Biochemist: A tryptophan on a strand is the most distinctive residue of this site on Shewanella ApaG. We have an 83-residue minibinder to set against it.

The target is MSFPIDSIKIKVESHFLAQQSSLLEGKYVFSYTVTIVNLSDINVTLKSRHWIITDANGAESQVKGPGVVGETPTIAPNNAYQYTSGTVFETPVGFMHGRYTMESGLGETFEASIPSFRLAMPGVMQ

The starting binder is ETEREKILKEAKEKLKEAVESGDEDAIKIAAGVLIKLLLYFNFGIDISANEPVAKFLTLEEIKEIVKGFKSGDGEKLLLAYYQ

The two are predicted to dock like this:
């Protein structure tokens, strides 16, 4: 019996960090907060992440590794997990998307997609 | 030398000393302290979890990070593990 992957809802909000940024140096610093909601009736555990990061020039980088911010959280049914991390772009606009590798309480491993989101300095239209 | 620079310098030195000692527990603790400081200073992120922060880094990865402190590449590698 397959885990119902659509029961995992992921939302990301980003914020430009003006005090950490330097427009003169082409350094655009952002934080992003991920909220993961488990609408299933089974525990799920976040095992690893894979980010695909693209700047406004089309330059792509990838980040992958175990856990998030040093944790492999288990999210109980009808509960949520939230964490914040950061990234630096050389352009005032960039995009991120990716996936989490997760494990259900019954031992099934699956991937939950992270929807693409825009990171932009206020006032930039793209 | 700013207070931030002093704090980071001390944390880097403690990690270097721990690596030289070969004490795996001391290495993970010192790496965790440095990770928390870098996340706070670069992104304003305050992680309260103590033990798990460095647990996924291998000793080889930590040694590579320490080798990169002179060039600044060590901090970049460490932060990348937590993006």
């Amino acid at each position: 019996m397959s885990f119902p992957i659509d029961s995992i809802k992921i939302k990301v909000e980003s914020h430009f960090l003006a005090q950490q940024s330097s427009l003169l140096e082409g350094k655009y610093v952002f934080s992003y907060t991920v909220t993961i909601v488990n609408l299933s009736d089974i525990n799920v555990t976040l095992k690893s992440r894979h980010w695909i990061i693209t700047d406004a020039n089309g330059a792509e980088s990838q980040v992958k590794g175990p856990g998030v911010v040093g944790e492999t959280p288990t999210i109980a049914p009808n509960n949520a997990y939230q964490y914040t991390s950061g990234t630096v772009f050389e352009t005032p606009v960039g995009f991120m998307h990716g996936r989490y590798t997760m494990e259900s309480g019954l031992g099934e491993t699956f991937e939950a997609s992270i929807p693409s989101f825009r990171l932009a300095m206020p006032g930039v239209m793209q | 030398e700013t207070e931030r620079e002093k704090i980071l310098k001390e944390a880097k030195e403690k990690l270097k000393e721990a690596v030289e000692s070969g004490d795996e527990d001391a290495i993970k603790i010192a790496a965790g302290v440095l990770i928390k400081l870098l996340l706070y200073f670069n992104f304003g992120i305050d992680i309260s979890a103590n033990e798990p922060v460095a647990k996924f880094l291998t000793l080889e990865e930590i040694k590579e990070i320490v080798k990169g402190f002179k060039s600044g590449d060590g901090e970049k590698l460490l932060l990348a593990y937590y993006q």

Structural biologist: All structures and binding effects here are computed, and would need confirming by experiment. Each step mutates the best binder so far, the parent, beginning with a design that has no reliable placement on the target.

Biochemist: Would F41S/V53Q/K55Q/A80D be a gain or a loss for binding?

Structural biologist: Neither, by prediction. These polar replacements in helix 2, a loop and helix 4 leave the binder without a convincing position, so there are no contacts to interpret. The parent stays.

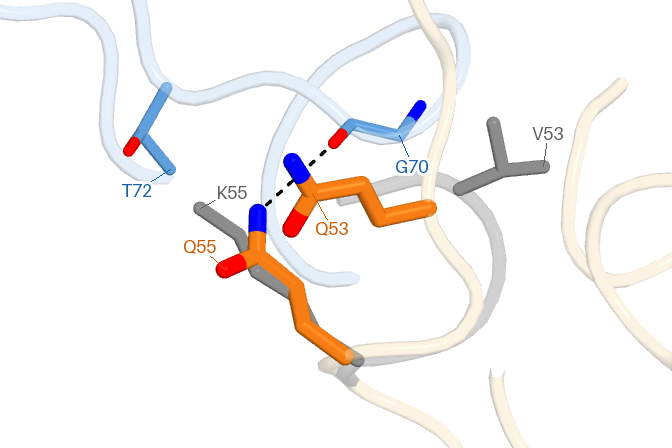
Binder mutations K55Q and V53Q with target G70 and T72, showing old side chains in gray, new ones in orange and target residues in blue. Here and below, any dashes link polar atoms that lie close in one sampled model; only those that persist from model to model count as bonds in the text.

Biochemist: Does L39I/N42T/A49S/Y82F reduce the binder's hold?

Structural biologist: No, the predicted hold becomes firmer, and this is the new parent. A defined complex appears. Binder F82, in helix 4, rests against target V69 and S85, and its backbone hydrogen-bonds to S85. Binder T42 grazes target Q20, V29 and V88, while I39 and S49 make no lasting contact. Losing the tyrosine hydroxyl may suit the nonpolar valine, but no mutation can be credited separately.

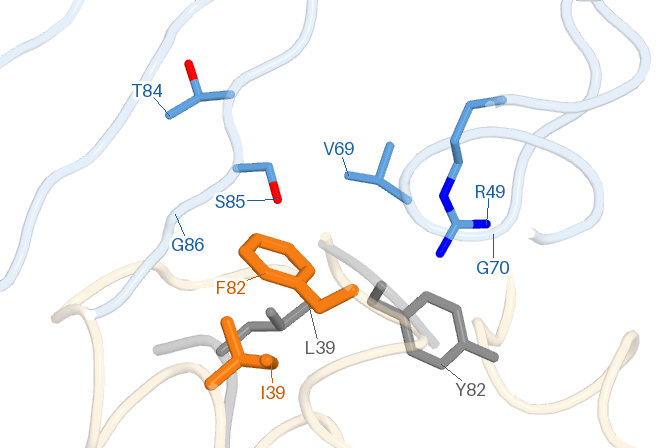
Y82F and L39I with target R49, V69, G70 and T84 to G86.

Biochemist: Would Q83T, at the binder's C-terminus, likely compromise the hold?

Structural biologist: Unlikely; the modelled hold tightens, so we carry it forward. Both residues touch target V63 and make backbone hydrogen bonds to Y32 and W51. Threonine trades glutamine's bond to target T87 for one to the G86 backbone, and its own backbone picks up R49. Binder F43 also gains target L17 and F82 gains G86, though I45 loosens from S85. The shorter side chain may let the terminus sit closer.

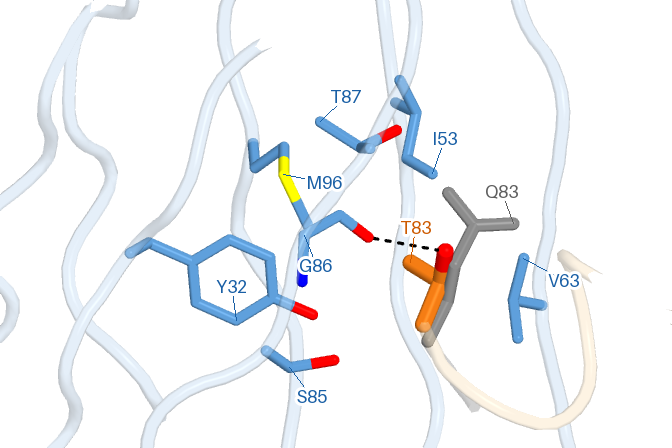
Q83T with target Y32, I53, V63, S85 to T87 and M96.

Biochemist: Comment on whether F43I/I45M favours or disfavours binding.

Structural biologist: It strongly disfavours predicted binding, and no dependable complex remains. In the parent, F43 on helix 2 lies against target L17, V29, G86, T87 and V88, while loop residue I45 only skims T84 and S85. Isoleucine may cover that largely nonpolar patch less well than a ring, though the methionine could share the blame.

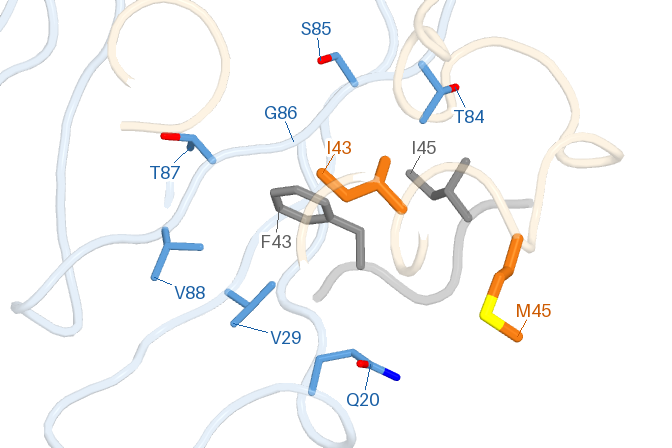
F43I and I45M laid onto the earlier pose, with target Q20, V29 and T84 to V88.

Biochemist: Would you keep Y40K/F43N/F56L/Y81H or drop it?

Structural biologist: Drop it; computed binding suffers badly and the placement becomes uncertain. Besides the F43 ring, it replaces binder F56, which covers target P66 and G70, Y81, whose backbone bonds to target R49, and Y40, which brushes Q20. With so much aromatic surface altered together, the cause can't be isolated.

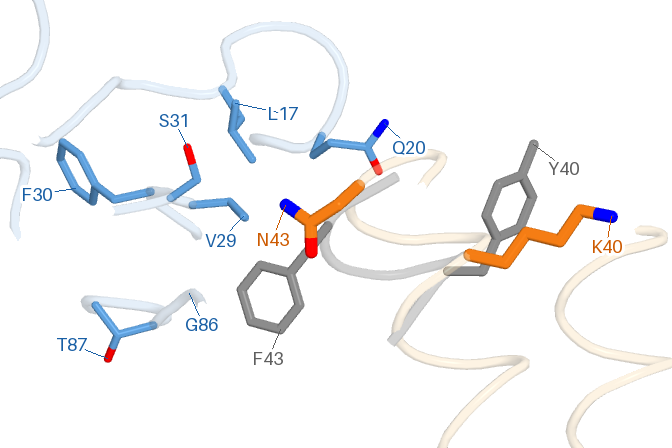
F43N and Y40K laid onto the earlier pose, with target L17, Q20, V29 to S31, G86 and T87.

Biochemist: Should I expect F41L/F43L/V53E/F56Y to leave binding intact, or change it?

Structural biologist: Expect a change, much for the worse, again without a trustworthy complex. Binder F41 only grazes target Q20, but F43 and F56 both make substantial contacts, and V53 lies against target V69. A charge beside that valine could be costly, as could either ring replacement.

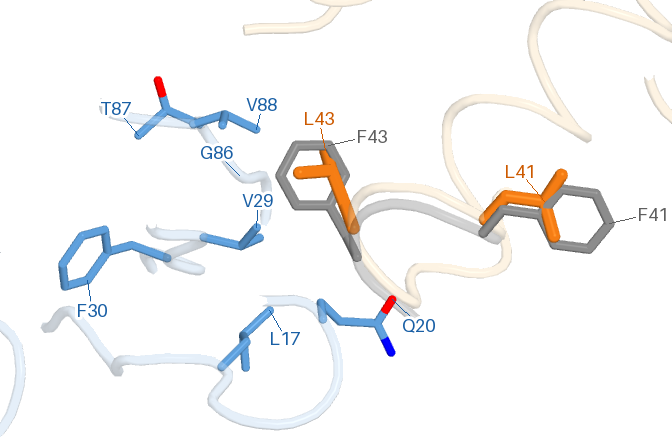
F43L and F41L with target L17, Q20, V29, F30 and G86 to V88.

Biochemist: Is F82L a gain or a loss?

Structural biologist: A large predicted loss, with no settled placement. The parent's ring spans target V69, S85 and G86. Leucine is also hydrophobic and could in principle make the same backbone bond, so the ring's size and flatness probably matter.

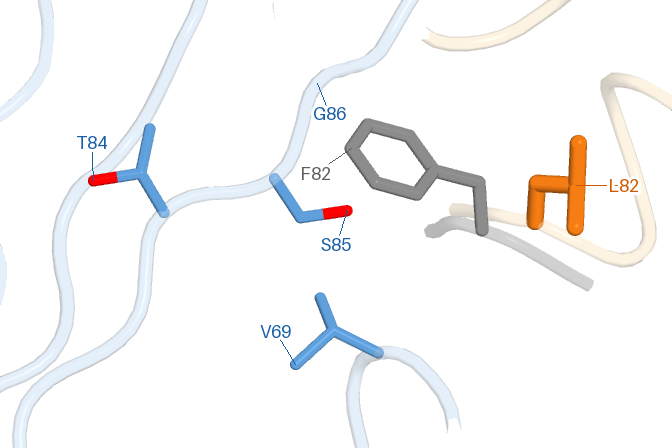
F82L with target V69 and T84 to G86.

Biochemist: Does I45F weaken the hold?

Structural biologist: No, the computed hold becomes firmer, making this the parent. Where isoleucine skims target T84 and S85, phenylalanine lies against both and reaches S31. Small polar side chains on a sheet can leave room for a ring, which may explain the gain. Binder T83 also settles against target Y32, while F43 gives up L17 and F82 gives up G86.

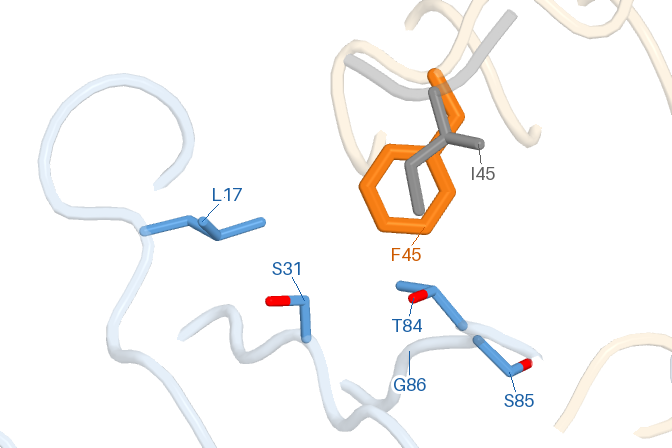
I45F with target L17, S31 and T84 to G86.

Biochemist: Is F56N likely to compromise the hold?

Structural biologist: Yes, severely, in the prediction. This binder loop residue gains a hydrogen bond to the target's G70 backbone but stops covering P66 and G70. Proline and glycine offer a good resting place for a ring, and the new bond apparently can't repay that lost burial.

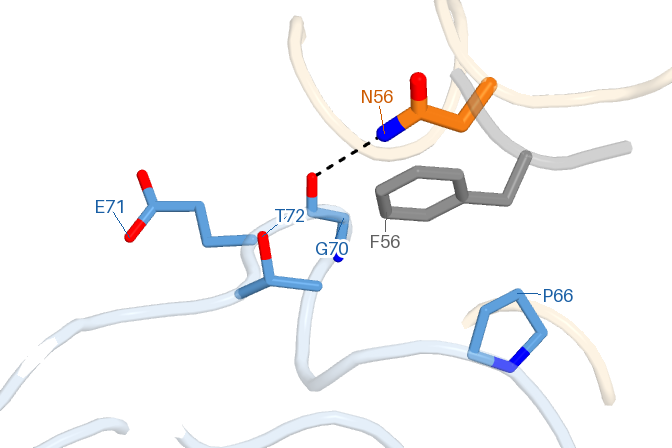
F56N with target P66 and G70 to T72.

Biochemist: Does F43Y/K55Y/F56Y/A80D favour or disfavour binding?

Structural biologist: It heavily disfavours modelled binding. Binder Y43 and Y56 keep the phenylalanines' contacts, and Y43 adds a bond to the target's G86 backbone. Binder D80 meets target V63 and bonds through its backbone to R49, while Y55 loses lysine's faint touch on G70. However, the backbone bonds from binder F41 and T42 to target Q20 disappear, as does T83's packing on Y32. Burying polar groups may add to the cost, but the contacts don't identify a culprit.

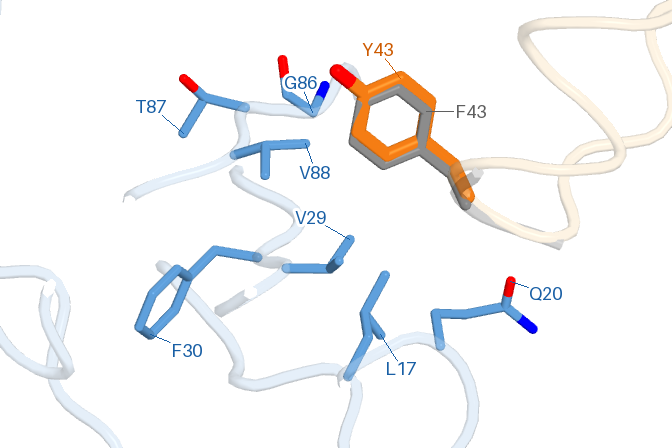
F43Y with target L17, Q20, V29, F30 and G86 to V88.

Biochemist: Keep or drop F56Y/T83Q?

Structural biologist: Drop it; predicted binding suffers. Binder Y56 still covers target P66 and G70. Q83 reaches target V63, W51 and T87, but loses threonine's packing on Y32 and backbone bond to R49. That fits the earlier preference for threonine, although the tyrosine may contribute.

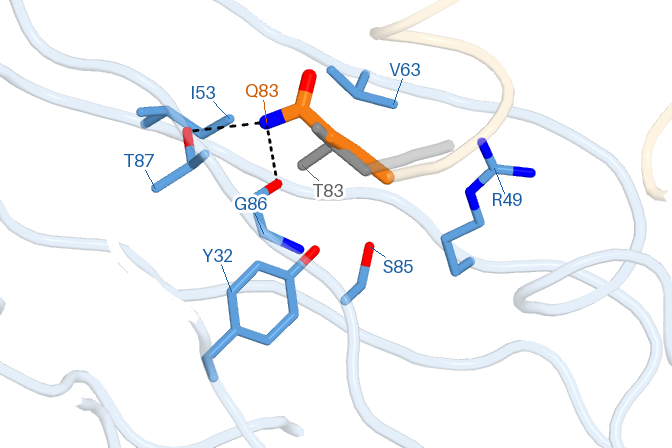
T83Q with target Y32, R49, I53, V63 and S85 to T87.

Biochemist: Should I expect P52S/D73N to change binding?

Structural biologist: Yes, much for the better in the model, and it becomes the parent. In the binder's loop, P52 only brushes target V69 and G70, whereas serine hydrogen-bonds to the G70 backbone. Binder N50 now bonds to the target's V69 backbone, F56 extends to E71, and F43 regains L17. Position 73, in helix 4, has no lasting target contact either way. Removing proline plausibly lets the loops fit together, though that mutation isn't tested alone.

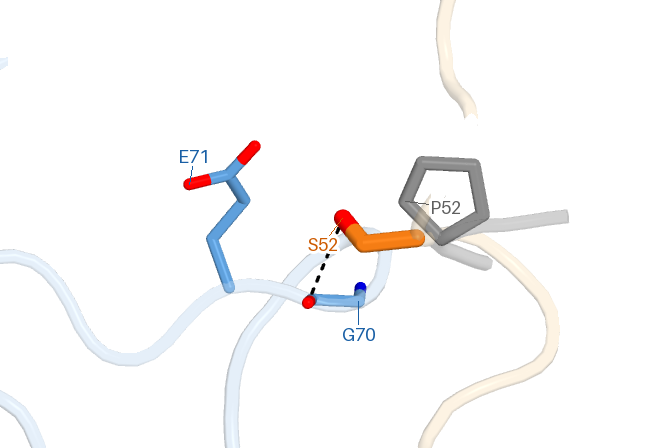
P52S with target G70 and E71.

Biochemist: Would F43D/A80V be a gain or a loss?

Structural biologist: A heavy computed loss, leaving no credible complex. Aspartate would bring a charge to target L17, V29 and V88 in place of the ring. That seems likelier to matter than enlarging binder A80, which only skims target R49 and V63.

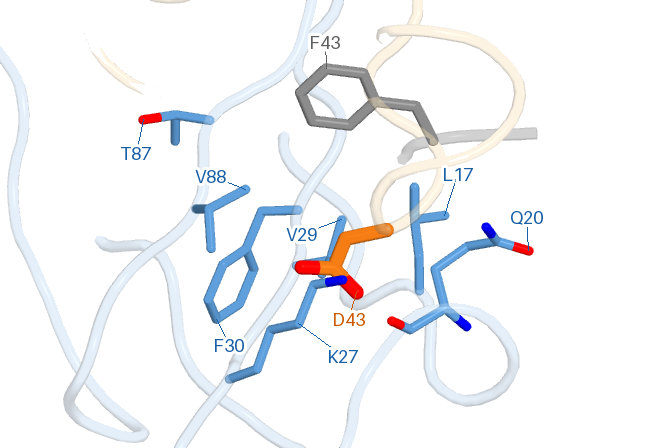
F43D laid onto the earlier pose, with target L17, Q20, K27, V29, F30, T87 and V88.

Biochemist: Does F43K/G44S reduce the hold?

Structural biologist: Yes, the predicted hold falls sharply and the position is unresolved. A positive charge seems no more welcome on that patch. Binder G44 hardly meets target Q20, but replacing it could also restrict the turn out of helix 2.

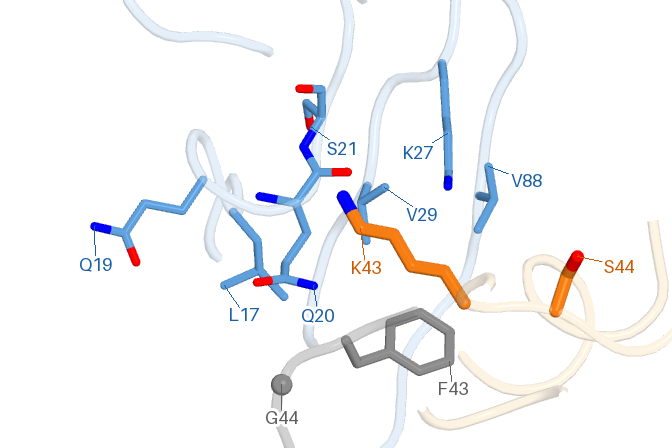
F43K and G44S laid onto the earlier pose, with target L17, Q19 to S21, K27, V29 and V88.

Biochemist: Would F43G alone likely compromise the hold?

Structural biologist: Yes, drastically, by prediction, with no reliable complex left. Glycine removes the side chain covering target L17, V29 and G86 to V88, and may loosen the helix too. This isolates position 43 as important.

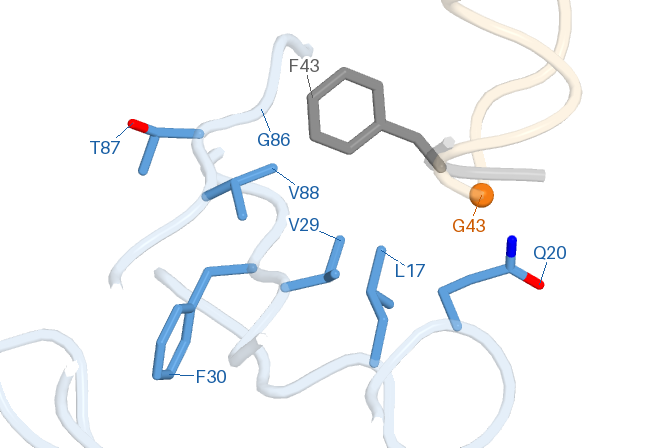
F43G laid onto the earlier pose, with target L17, Q20, V29, F30 and G86 to V88.

Biochemist: Comment on whether A80M favours binding.

Structural biologist: It disfavours predicted binding. Methionine sits more fully against target V63 than alanine does, but binder S52 loses its bond to the G70 backbone. The extra bulk may shift the binder enough to disturb that loop.

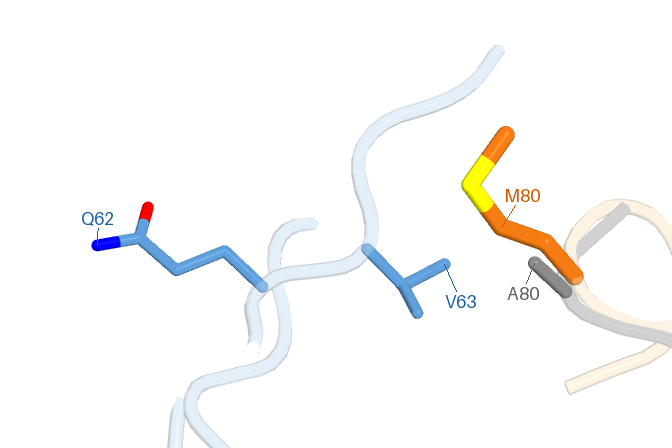
A80M with target Q62 and V63.

Biochemist: Which design comes out best overall?

Structural biologist: The one combining L39I/N42T/A49S/Y82F, Q83T, I45F and P52S/D73N. Its predicted binding is far better than the start's, and its interface is modelled with confidence.

Its sequence is ETEREKILKEAKEKLKEAVESGDEDAIKIAAGVLIKLLIYFTFGFDISSNESVAKFLTLEEIKEIVKGFKSGNGEKLLLAYFT

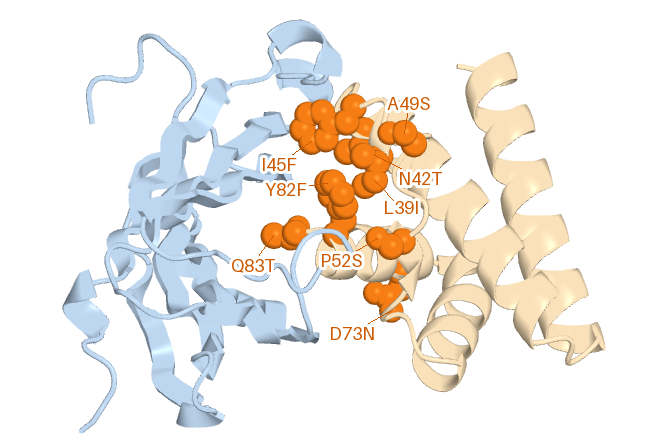
The whole final complex, with the target pale blue, the binder pale orange and side chains that differ from the start as orange spheres.

Biochemist: So what does this target want from a binder?

Structural biologist: The predictions favour phenylalanines on its shallow surfaces: binder F43 on target L17, V29 and G86 to V88; F45 on S31, T84 and S85; F56 on P66 and G70 to T72; and F82 on V69 and S85. Small polar residues suit the target's exposed backbone, with binder N50 bonding to V69, S52 to G70, and T83 to G86 while touching Y32 and V63. The binder's own backbone adds bonds from F41 and T42 to target Q20, Y81 to R49, and F82 to S85.

They argue against shrinking the rings at binder positions 43, 56 and 82, or placing methionine at 80 or glutamine at 83. Charge at 43 and tyrosine at 43 or 56 also look unfavourable, though they appear only alongside other mutations.